A minibinder against a DUF3037 domain-containing protein

The surface covered by this binder ran along an exposed strand of the target, crossed a largely hydrophobic pocket between that strand and nearby helices, and reached a polar flank rich in charged side chains. The target was a DUF3037 domain-containing protein from Bacteroidota, possibly one domain of a longer chain, and the binder had 66 residues. All structures and effects on binding described here are a prediction model's estimates, presumably reasonable but never measured.

Target sequence: MKSCIIYKTFKDEYKIVAQCETSAGYLLAVTPVFIIPVNCSDEDLFSTILKVLNNSTEKVKAPARDDFPELQKKMLIDLQEKSFTKLYTGSTSCEIRVKDKILCIYPNTLLTAGKPRDGLSWIEEDKVVIEENAVNVDNLVLQVKELLGRKYY

Starting binder sequence: DKENISVDFGNVFLAEDPETGEELVLFPFRDSKGNLLLYAQIDGKIYYIKELTEEELEEIRDLFYE

Modelled complex:
């Protein structure tokens, strides 16, 4: 499985981060975060997404409970964000997953309406599905930009 | 199920079981059918705990911000 998250901030940046499978079986965002301007070329966005997805193939050890506060802090530094709540309220986002030769793009909304502290949740019914062998600059970038242009919250 | 859980660090609740003192990492998660579910990581393994109501999630949230 390959996976990443893409945030499009209201400050006109894409922030793109890989997710790796942990030893506990869930997907965990891992540094580094790639930050590029939204006025980048379609080719730049495409190549960055693919690079991040290739970085997501590394399996990682699930962090111990006591490691989470420092990892959260390091992630916010790499995201260049003051808090996850501010990130969520100042952006739109989607998650990309590649499994079984299928690429899916899931737009996100708040897990709980009006409560950004609870995190994000993907919107299954609005997912975009592309066969992996048919992925190209135009269809991947077009779909990512379309989903990131929606305001679910 | 648990393979669909996606953690960006903003969706992790660090908890302690008030009866046992056991330290927990909690992941509220909404499945593809819209059900609000609670998972926990204990000793490097993830377990399904229960389906949550909105009220129960508020109670969990309040425990972490007091």
């Amino acid at each position: 499985m390959k996976s990443c998250i893409i945030y499009k901030t209201f400050k006109d940046e894409y922030k793109i981060v890989a997710q790796c499978e942990t030893s506990a079986g869930y997907l965990l965002a891992v540094t580094p975060v790639f930050i590029i301007p939204v006025n980048c070329s379609d080719e730049d966005l495409f190549s960055t997404i693919l690079k991040v997805l290739n970085n997501s193939t590394e399996k990682v050890k699930a962090p111990a409970r006591d490691d989470f506060p420092e990892l959260q802090k390091k992630m916010l530094i790499d995201l260049q964000e003051k808090s996850f709540t501010k990130l969520y309220t100042g952006s739109t986002s989607c998650e990309i997953r590649v499994k079984d030769k299928i690429l899916c793009i899931y737009p996100n909304t708040l897990l709980t309406a009006g409560k950004p502290r609870d995190g994000l949740s993907w919107i299954e019914e609005d997912k975009v599905v592309i066969e992996e062998n048919a992925v190209n600059v135009d269809n991947l970038v077009l779909q990512v930009k379309e989903l990131l242009g929606r305001k679910y919250y | 199920d648990k393979e669909n859980i996606s953690v960006d660090f903003g969706n992790v609740f660090l908890a302690e079981d008030p009866e046992t003192g056991e330290e927990l990492v909690l992941f509220p998660f909404r499945d593809s059918k819209g059900n609000l579910l609670l998972y926990a990581q204990i000793d490097g393994k993830i377990y399904y705990i229960k389906e949550l109501t909105e009220e129960e999630l508020e109670e969990i949230r309040d425990l972490f911000y007091e």

In the starting design, which served as the first lead, the binder's N-terminal loop lay along the target strand, with I5 and V7 forming backbone hydrogen bonds to target L27 and A29. Binder F9 occupied the pocket lined by target L28, F68, L71, Q72, M75 and F84. The binder's sheet covered target Y26, R65 and F68 and reached L111, while its helix met target K115 and D118.

The first trial combined the binder edits F9→E, R30→K, L36→M and E58→Q. Predicted binding was weaker. Glutamate at position 9 still met target Q72, M75 and F84 but lost L28, F68 and L71, and binder K30 lacked the arginine's hydrogen bond to the backbone of target L111. Binder M36 kept its packing on L111, and Q58 gained a hydrogen bond to target K115. A charge in the hydrophobic pocket was the likeliest liability, though it was not tested alone.

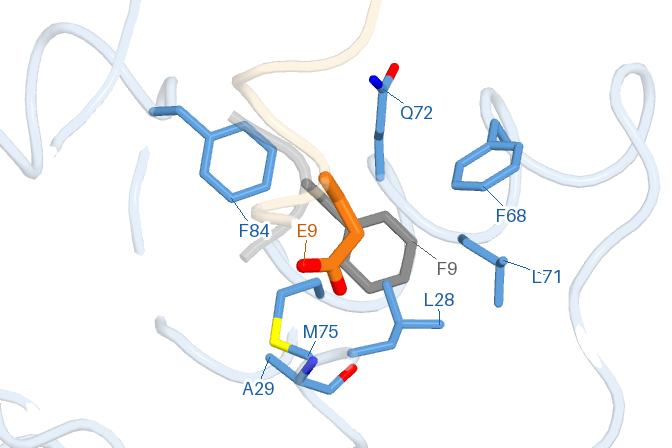
F9→E beside target L28, F68, L71, M75 and F84, with the old side chain in gray, the new one in orange and target residues in blue. These views use one predicted model apiece and draw its polar contacts as dashes; some don't hold up in repeat predictions, and the text doesn't count them.

The second trial made a single edit in the binder's third strand, L36→V, which was computed to be unfavorable. Leucine had packed against target L111, whereas valine had no consistent contact with the target. The shorter side chain presumably could not span the gap, and small contacts gained elsewhere did not compensate.

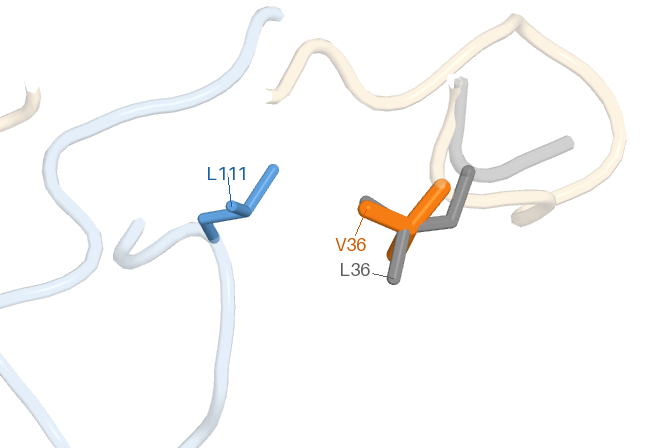
L36→V near target L111.

In the third trial, K2→R together with F9→L was predicted to be neutral, and neither edit was kept. Binder K2 had only grazed target A24, G25 and Y26, and arginine found no lasting contact. Leucine at position 9 retained all of the phenylalanine's partners except target L71, suggesting that the pocket did not require an aromatic ring.

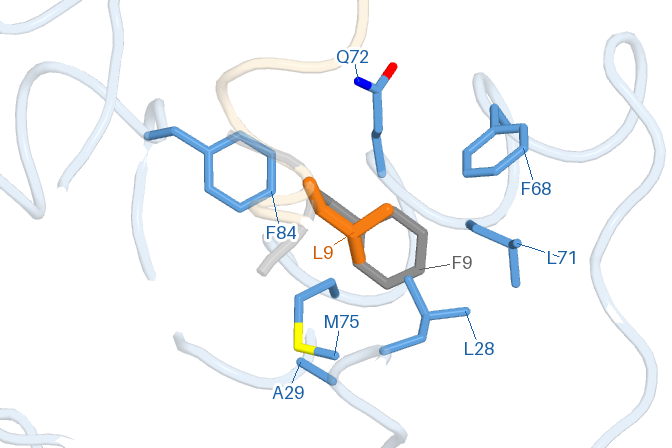
F9→L among target L28, F68, L71, Q72, M75 and F84.

E54→D, the fourth trial, left predicted binding essentially unchanged and was not adopted. This residue of the binder's helix had scarcely reached target T112, so shortening it while keeping its charge gave up very little.

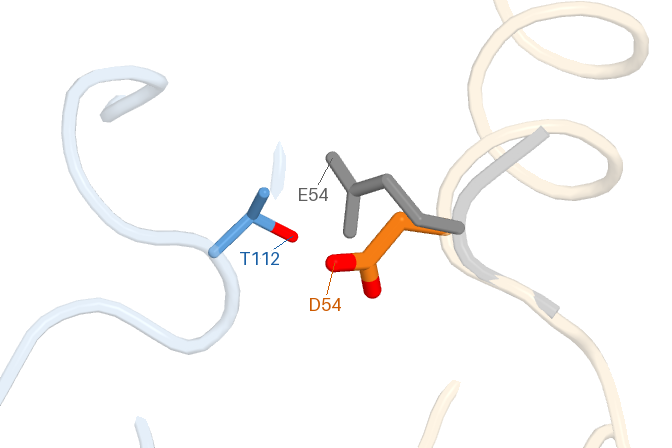
E54→D near target T112.

The fifth trial brought together F9→L, E23→P, F29→H and S32→E. The variant was a better predicted binder and became the current lead. Binder L9 this time touched every pocket residue that phenylalanine had. P23, in the binder's second strand, kept the packing on target R65 while removing a negative charge close to target D66. Binder H29 remained marginal to the interface, and E32 brought a like charge near target E124. Relief of repulsion at position 23 was a plausible source of the gain, but the four edits were not separated.

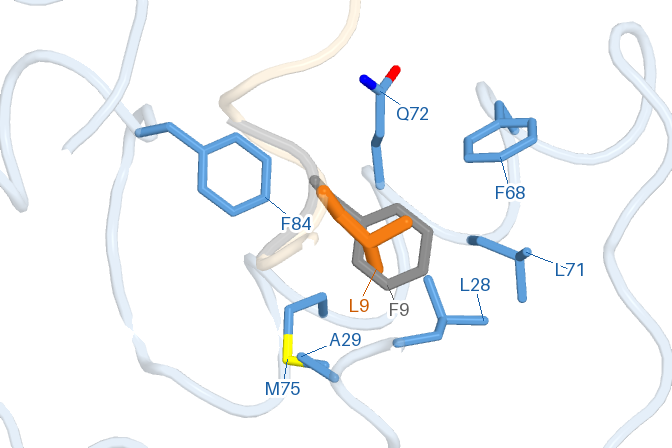
F9→L with target L28, F68, L71, Q72, M75 and F84 around it.

With E3→V, L24→H, R30→Q and L57→Y in the sixth trial, predicted binding became much weaker. Binder E3 had formed a salt bridge with target K99 and a backbone hydrogen bond to R97, and valine kept neither. Binder Q30 exchanged a hydrogen bond to target L111 for one to S121, Y57 added one to the backbone of target D118, and H24 stayed peripheral. Losing the acidic anchor may have outweighed these new bonds, although any of the edits could have contributed.

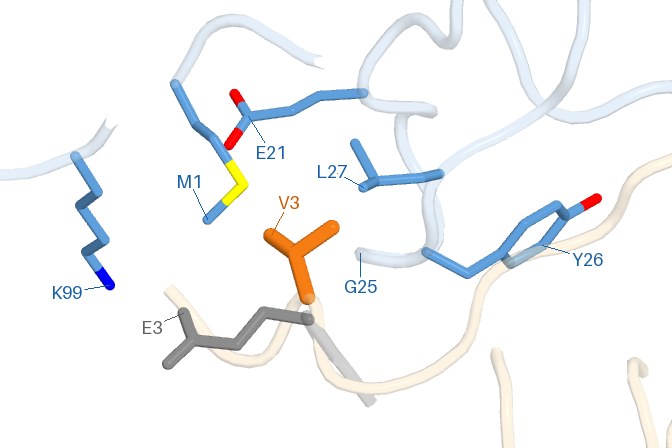
E3→V near target G25, Y26 and K99.

The seventh trial, K2→V, was predicted to be beneficial, and this design took over as the current lead. Where lysine had merely brushed the target, valine packed on target G25 and Y26. A compact, branched hydrophobic group seemed to suit this spot better than the long, flexible lysine or arginine.

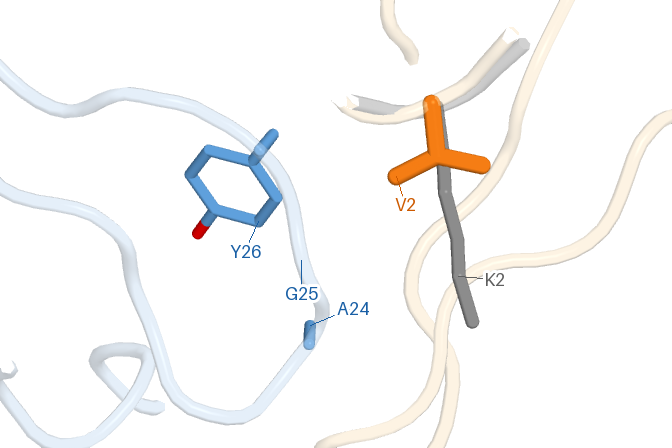
K2→V beside target A24, G25 and Y26.

Pairing L9→P with I49→V in the eighth trial gave a poorer predicted binder. Proline stayed in the pocket but no longer reached target F68 or F84, and the neighboring binder D8 lost its packing on target Y88. Neither residue at binder position 49 had a steady contact with the target, so an underfilled pocket or an altered loop backbone was the more likely cause.

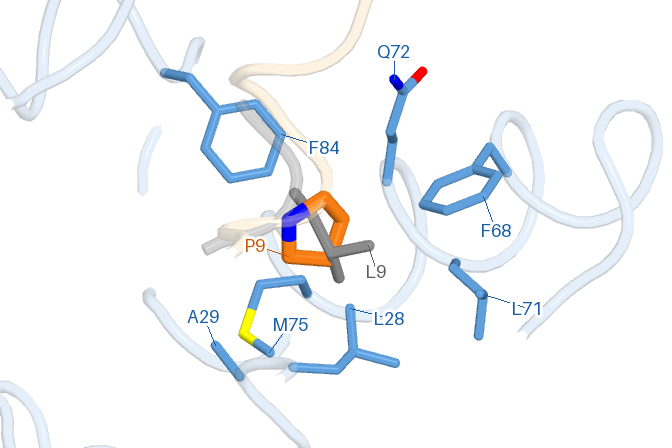
L9→P among target L28, F68, L71, Q72, M75 and F84.

The ninth trial, G10→F with A15→Q, was computed to be strongly unfavorable. The model could no longer place the binder with confidence, so there were no new contacts to interpret. In the current lead, binder G10 lay just within reach of target F84, Y88 and R117, and A15 made a backbone hydrogen bond to target R65. Either enlargement might have crowded the interface or disturbed the binder's fold.

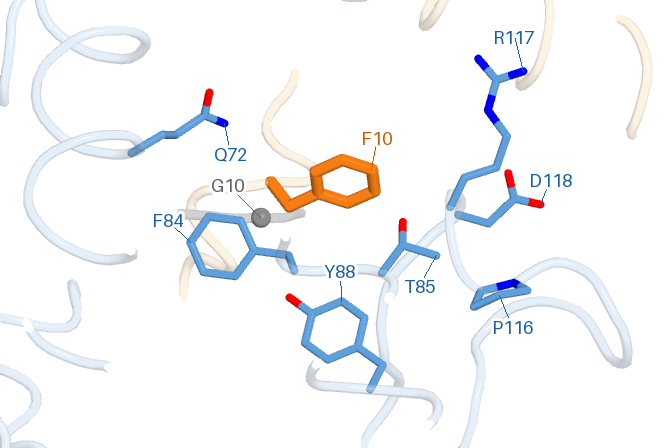
G10→F near target F84, Y88 and R117.

The tenth trial introduced E3→R, L9→W, Q41→V and Y65→D, and predicted binding was far weaker. Arginine at binder position 3 put a positive charge where glutamate, in the current lead, paired with target R97 and K99. Binder V41 still packed on target Y26 but lost the glutamine's hydrogen bonds to Y26 and the P63 backbone. Binder W9 kept the pocket contacts and D65 gained a salt bridge to target R117, yet V2 and I5 came away from target Y26. The lost polar anchors offered a reasonable explanation, leaving tryptophan's own effect unresolved.

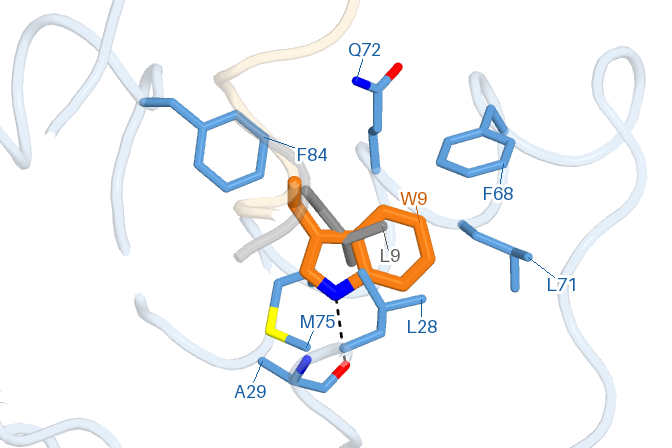
L9→W among target L28, A29, F68, L71, M75 and F84.

In the eleventh trial, the set L14→P, P28→R, Q41→R and E66→H was predicted to be highly deleterious. No reliable binding arrangement emerged. Binder L14 had packed on target R65, F68 and P69, and Q41 had hydrogen bonded to target Y26 and P63, whereas P28 and E66 were marginal. Proline could have disrupted the binder's first strand, and arginine might not have fitted the glutamine's site, but both remained conjectures.

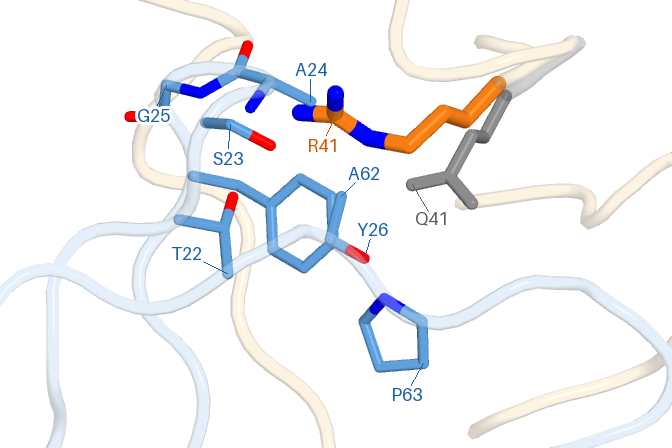
Q41→R near target Y26, A62 and P63, with the variant laid onto the earlier design's pose.

L9→R and R61→N, in the twelfth trial, produced a much poorer predicted binder. Here too the model was unsure where the binder sat. The first edit put a charge at the position that had filled the hydrophobic pocket, and the second removed the helix residue that had formed a salt bridge with target D118. Either could have been costly.

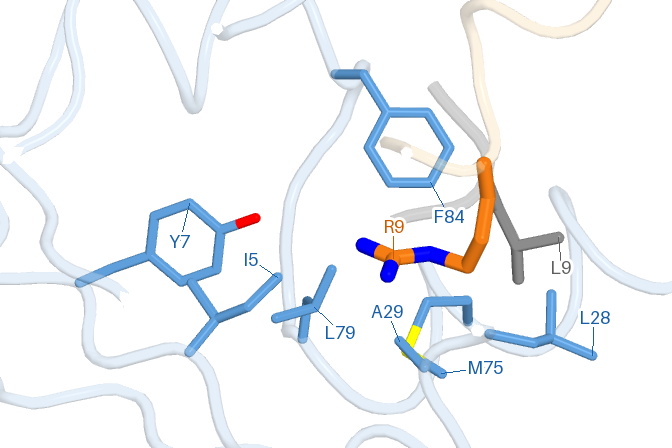
L9→R near target L28, A29, M75 and F84.

The thirteenth trial tested V2→P and D8→P, a combination computed to be unfavorable. Binder P2 only skimmed target G25 and Y26, where valine had packed. Binder P8 touched target I5 but gave up the aspartate's hydrogen bonds to target Y7 and Y88. Both edits thus removed contacts, and two prolines may also have constrained the loop awkwardly.

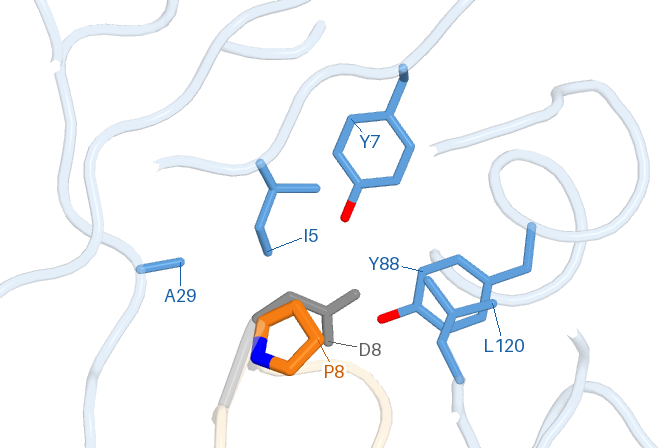
D8→P near target I5, Y7 and Y88.

The fourteenth trial, I46→M in the binder's fourth strand, made no appreciable difference to predicted binding. Methionine kept the contact with target A24 and added one with Y26, but the extra contact brought no evident benefit, and isoleucine stayed.

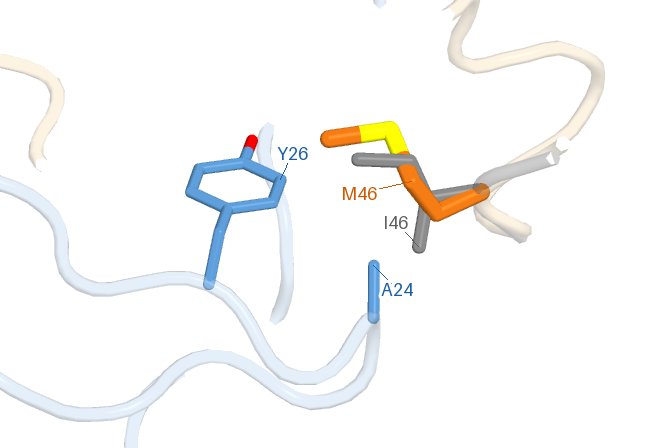
I46→M beside target A24 and Y26.

After L14→I, the fifteenth trial, predicted binding was weaker. Isoleucine retained target F68 and P69 but lost the packing on R65, and a new salt bridge between binder E58 and target K115 did not make up for it. Since the two side chains are isomers, shape probably mattered, with leucine's more distant branch point reaching across this patch better.

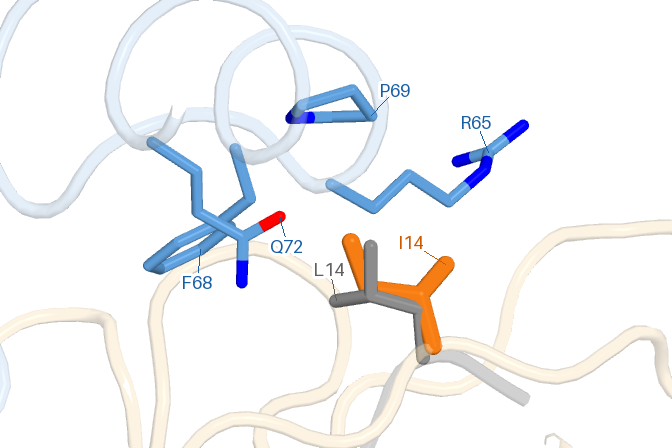
L14→I beside target R65, F68 and P69.

The sixteenth trial combined V7→T with R61→N and was predicted to be severely deleterious. The binder shifted on the target, and neither new residue held a steady contact. Binder V7 had packed on target Y26 and L28 and paired its backbone with L27 and A29, while R61 had engaged target K115 and D118. A hydroxyl group may have been unwelcome in the valine's hydrophobic site, but R61→N had also been present in the twelfth trial and could have accounted for much of the loss.

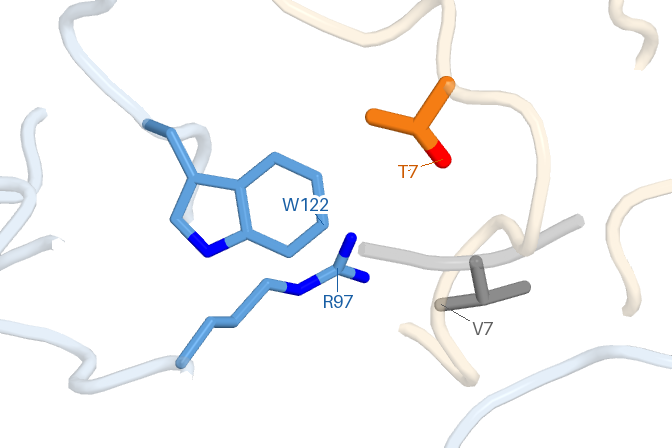
V7→T with target R97 and W122, the old binder laid onto the new pose.

V2→K with V7→I made the design of the seventeenth trial a poorer predicted binder. Binder I7 preserved the valine's packing and backbone hydrogen bonds, whereas K2 lost the packing on target G25 and Y26. Reversal of the seventh trial's edit could by itself explain the decline, so isoleucine was not shown to be at fault.

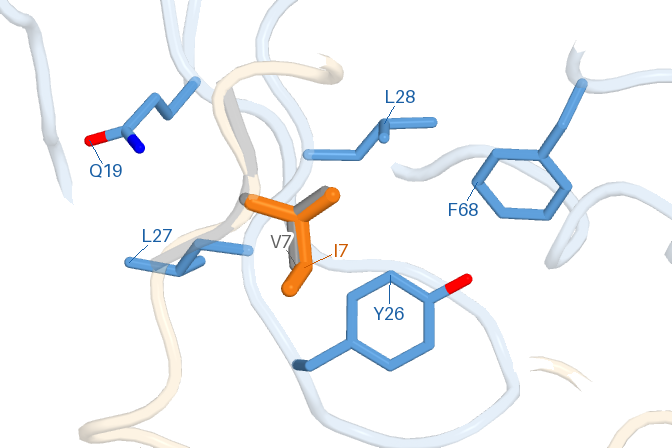
V7→I beside target Y26, L27 and L28.

In the eighteenth trial, S6→I and L24→M gave stronger predicted binding, and both entered the current lead. Binder S6 had hydrogen bonded to target Q19 and E95; isoleucine packed against both and also reached target L27 and W122. Binder M24, like the leucine before it, hardly met target R65. The added hydrophobic burial at position 6 probably supplied the gain, despite the loss of the serine's bonds and one between binder D8 and target Y7, though neither edit was tested alone.

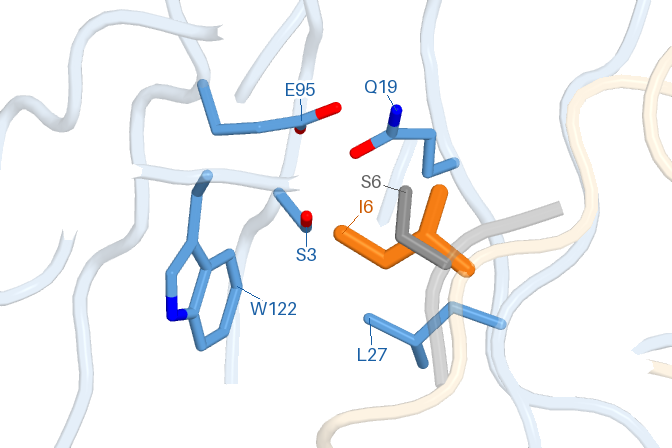
S6→I among target Q19, L27, E95 and W122.

That design was the best overall, a far better predicted binder than the start, with a confidently modelled interface. It carried K2→V, S6→I, F9→L, E23→P, L24→M, F29→H and S32→E.

Final binder sequence: DVENIIVDLGNVFLAEDPETGEPMVLFPHRDEKGNLLLYAQIDGKIYYIKELTEEELEEIRDLFYE

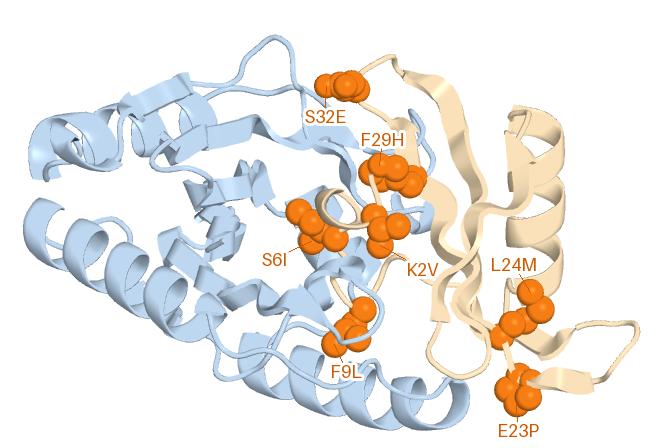
The final complex, with the target in pale blue, the binder in pale orange and side chains that differ from the start as orange spheres.

For this target, the predictions favor an N-terminal segment whose backbone pairs with target L27 and A29 and whose hydrophobic side chains fit the surface alongside. That means valine at binder position 2 against target G25 and Y26, probably isoleucine at 6 against target L27 and W122, valine at 7, and leucine or phenylalanine at 9 in the pocket. Leucine is preferred to isoleucine at binder position 14, over target R65, F68 and P69, and to valine at 36, near target L111.

Around this core, the predictions favor keeping binder E3 by target R97 and K99, D8 by target Y88, Q41 by target Y26 and P63, and R61 by target D118, and leaving binder position 23 uncharged, although this evidence comes from combined edits. On the same kind of evidence, they argue against a charge at binder position 9, proline at 8, 9 or 14, a polar group at 7, and bulk at 10 or 15. Conservative edits at binder positions 46 and 54 are expected to matter little.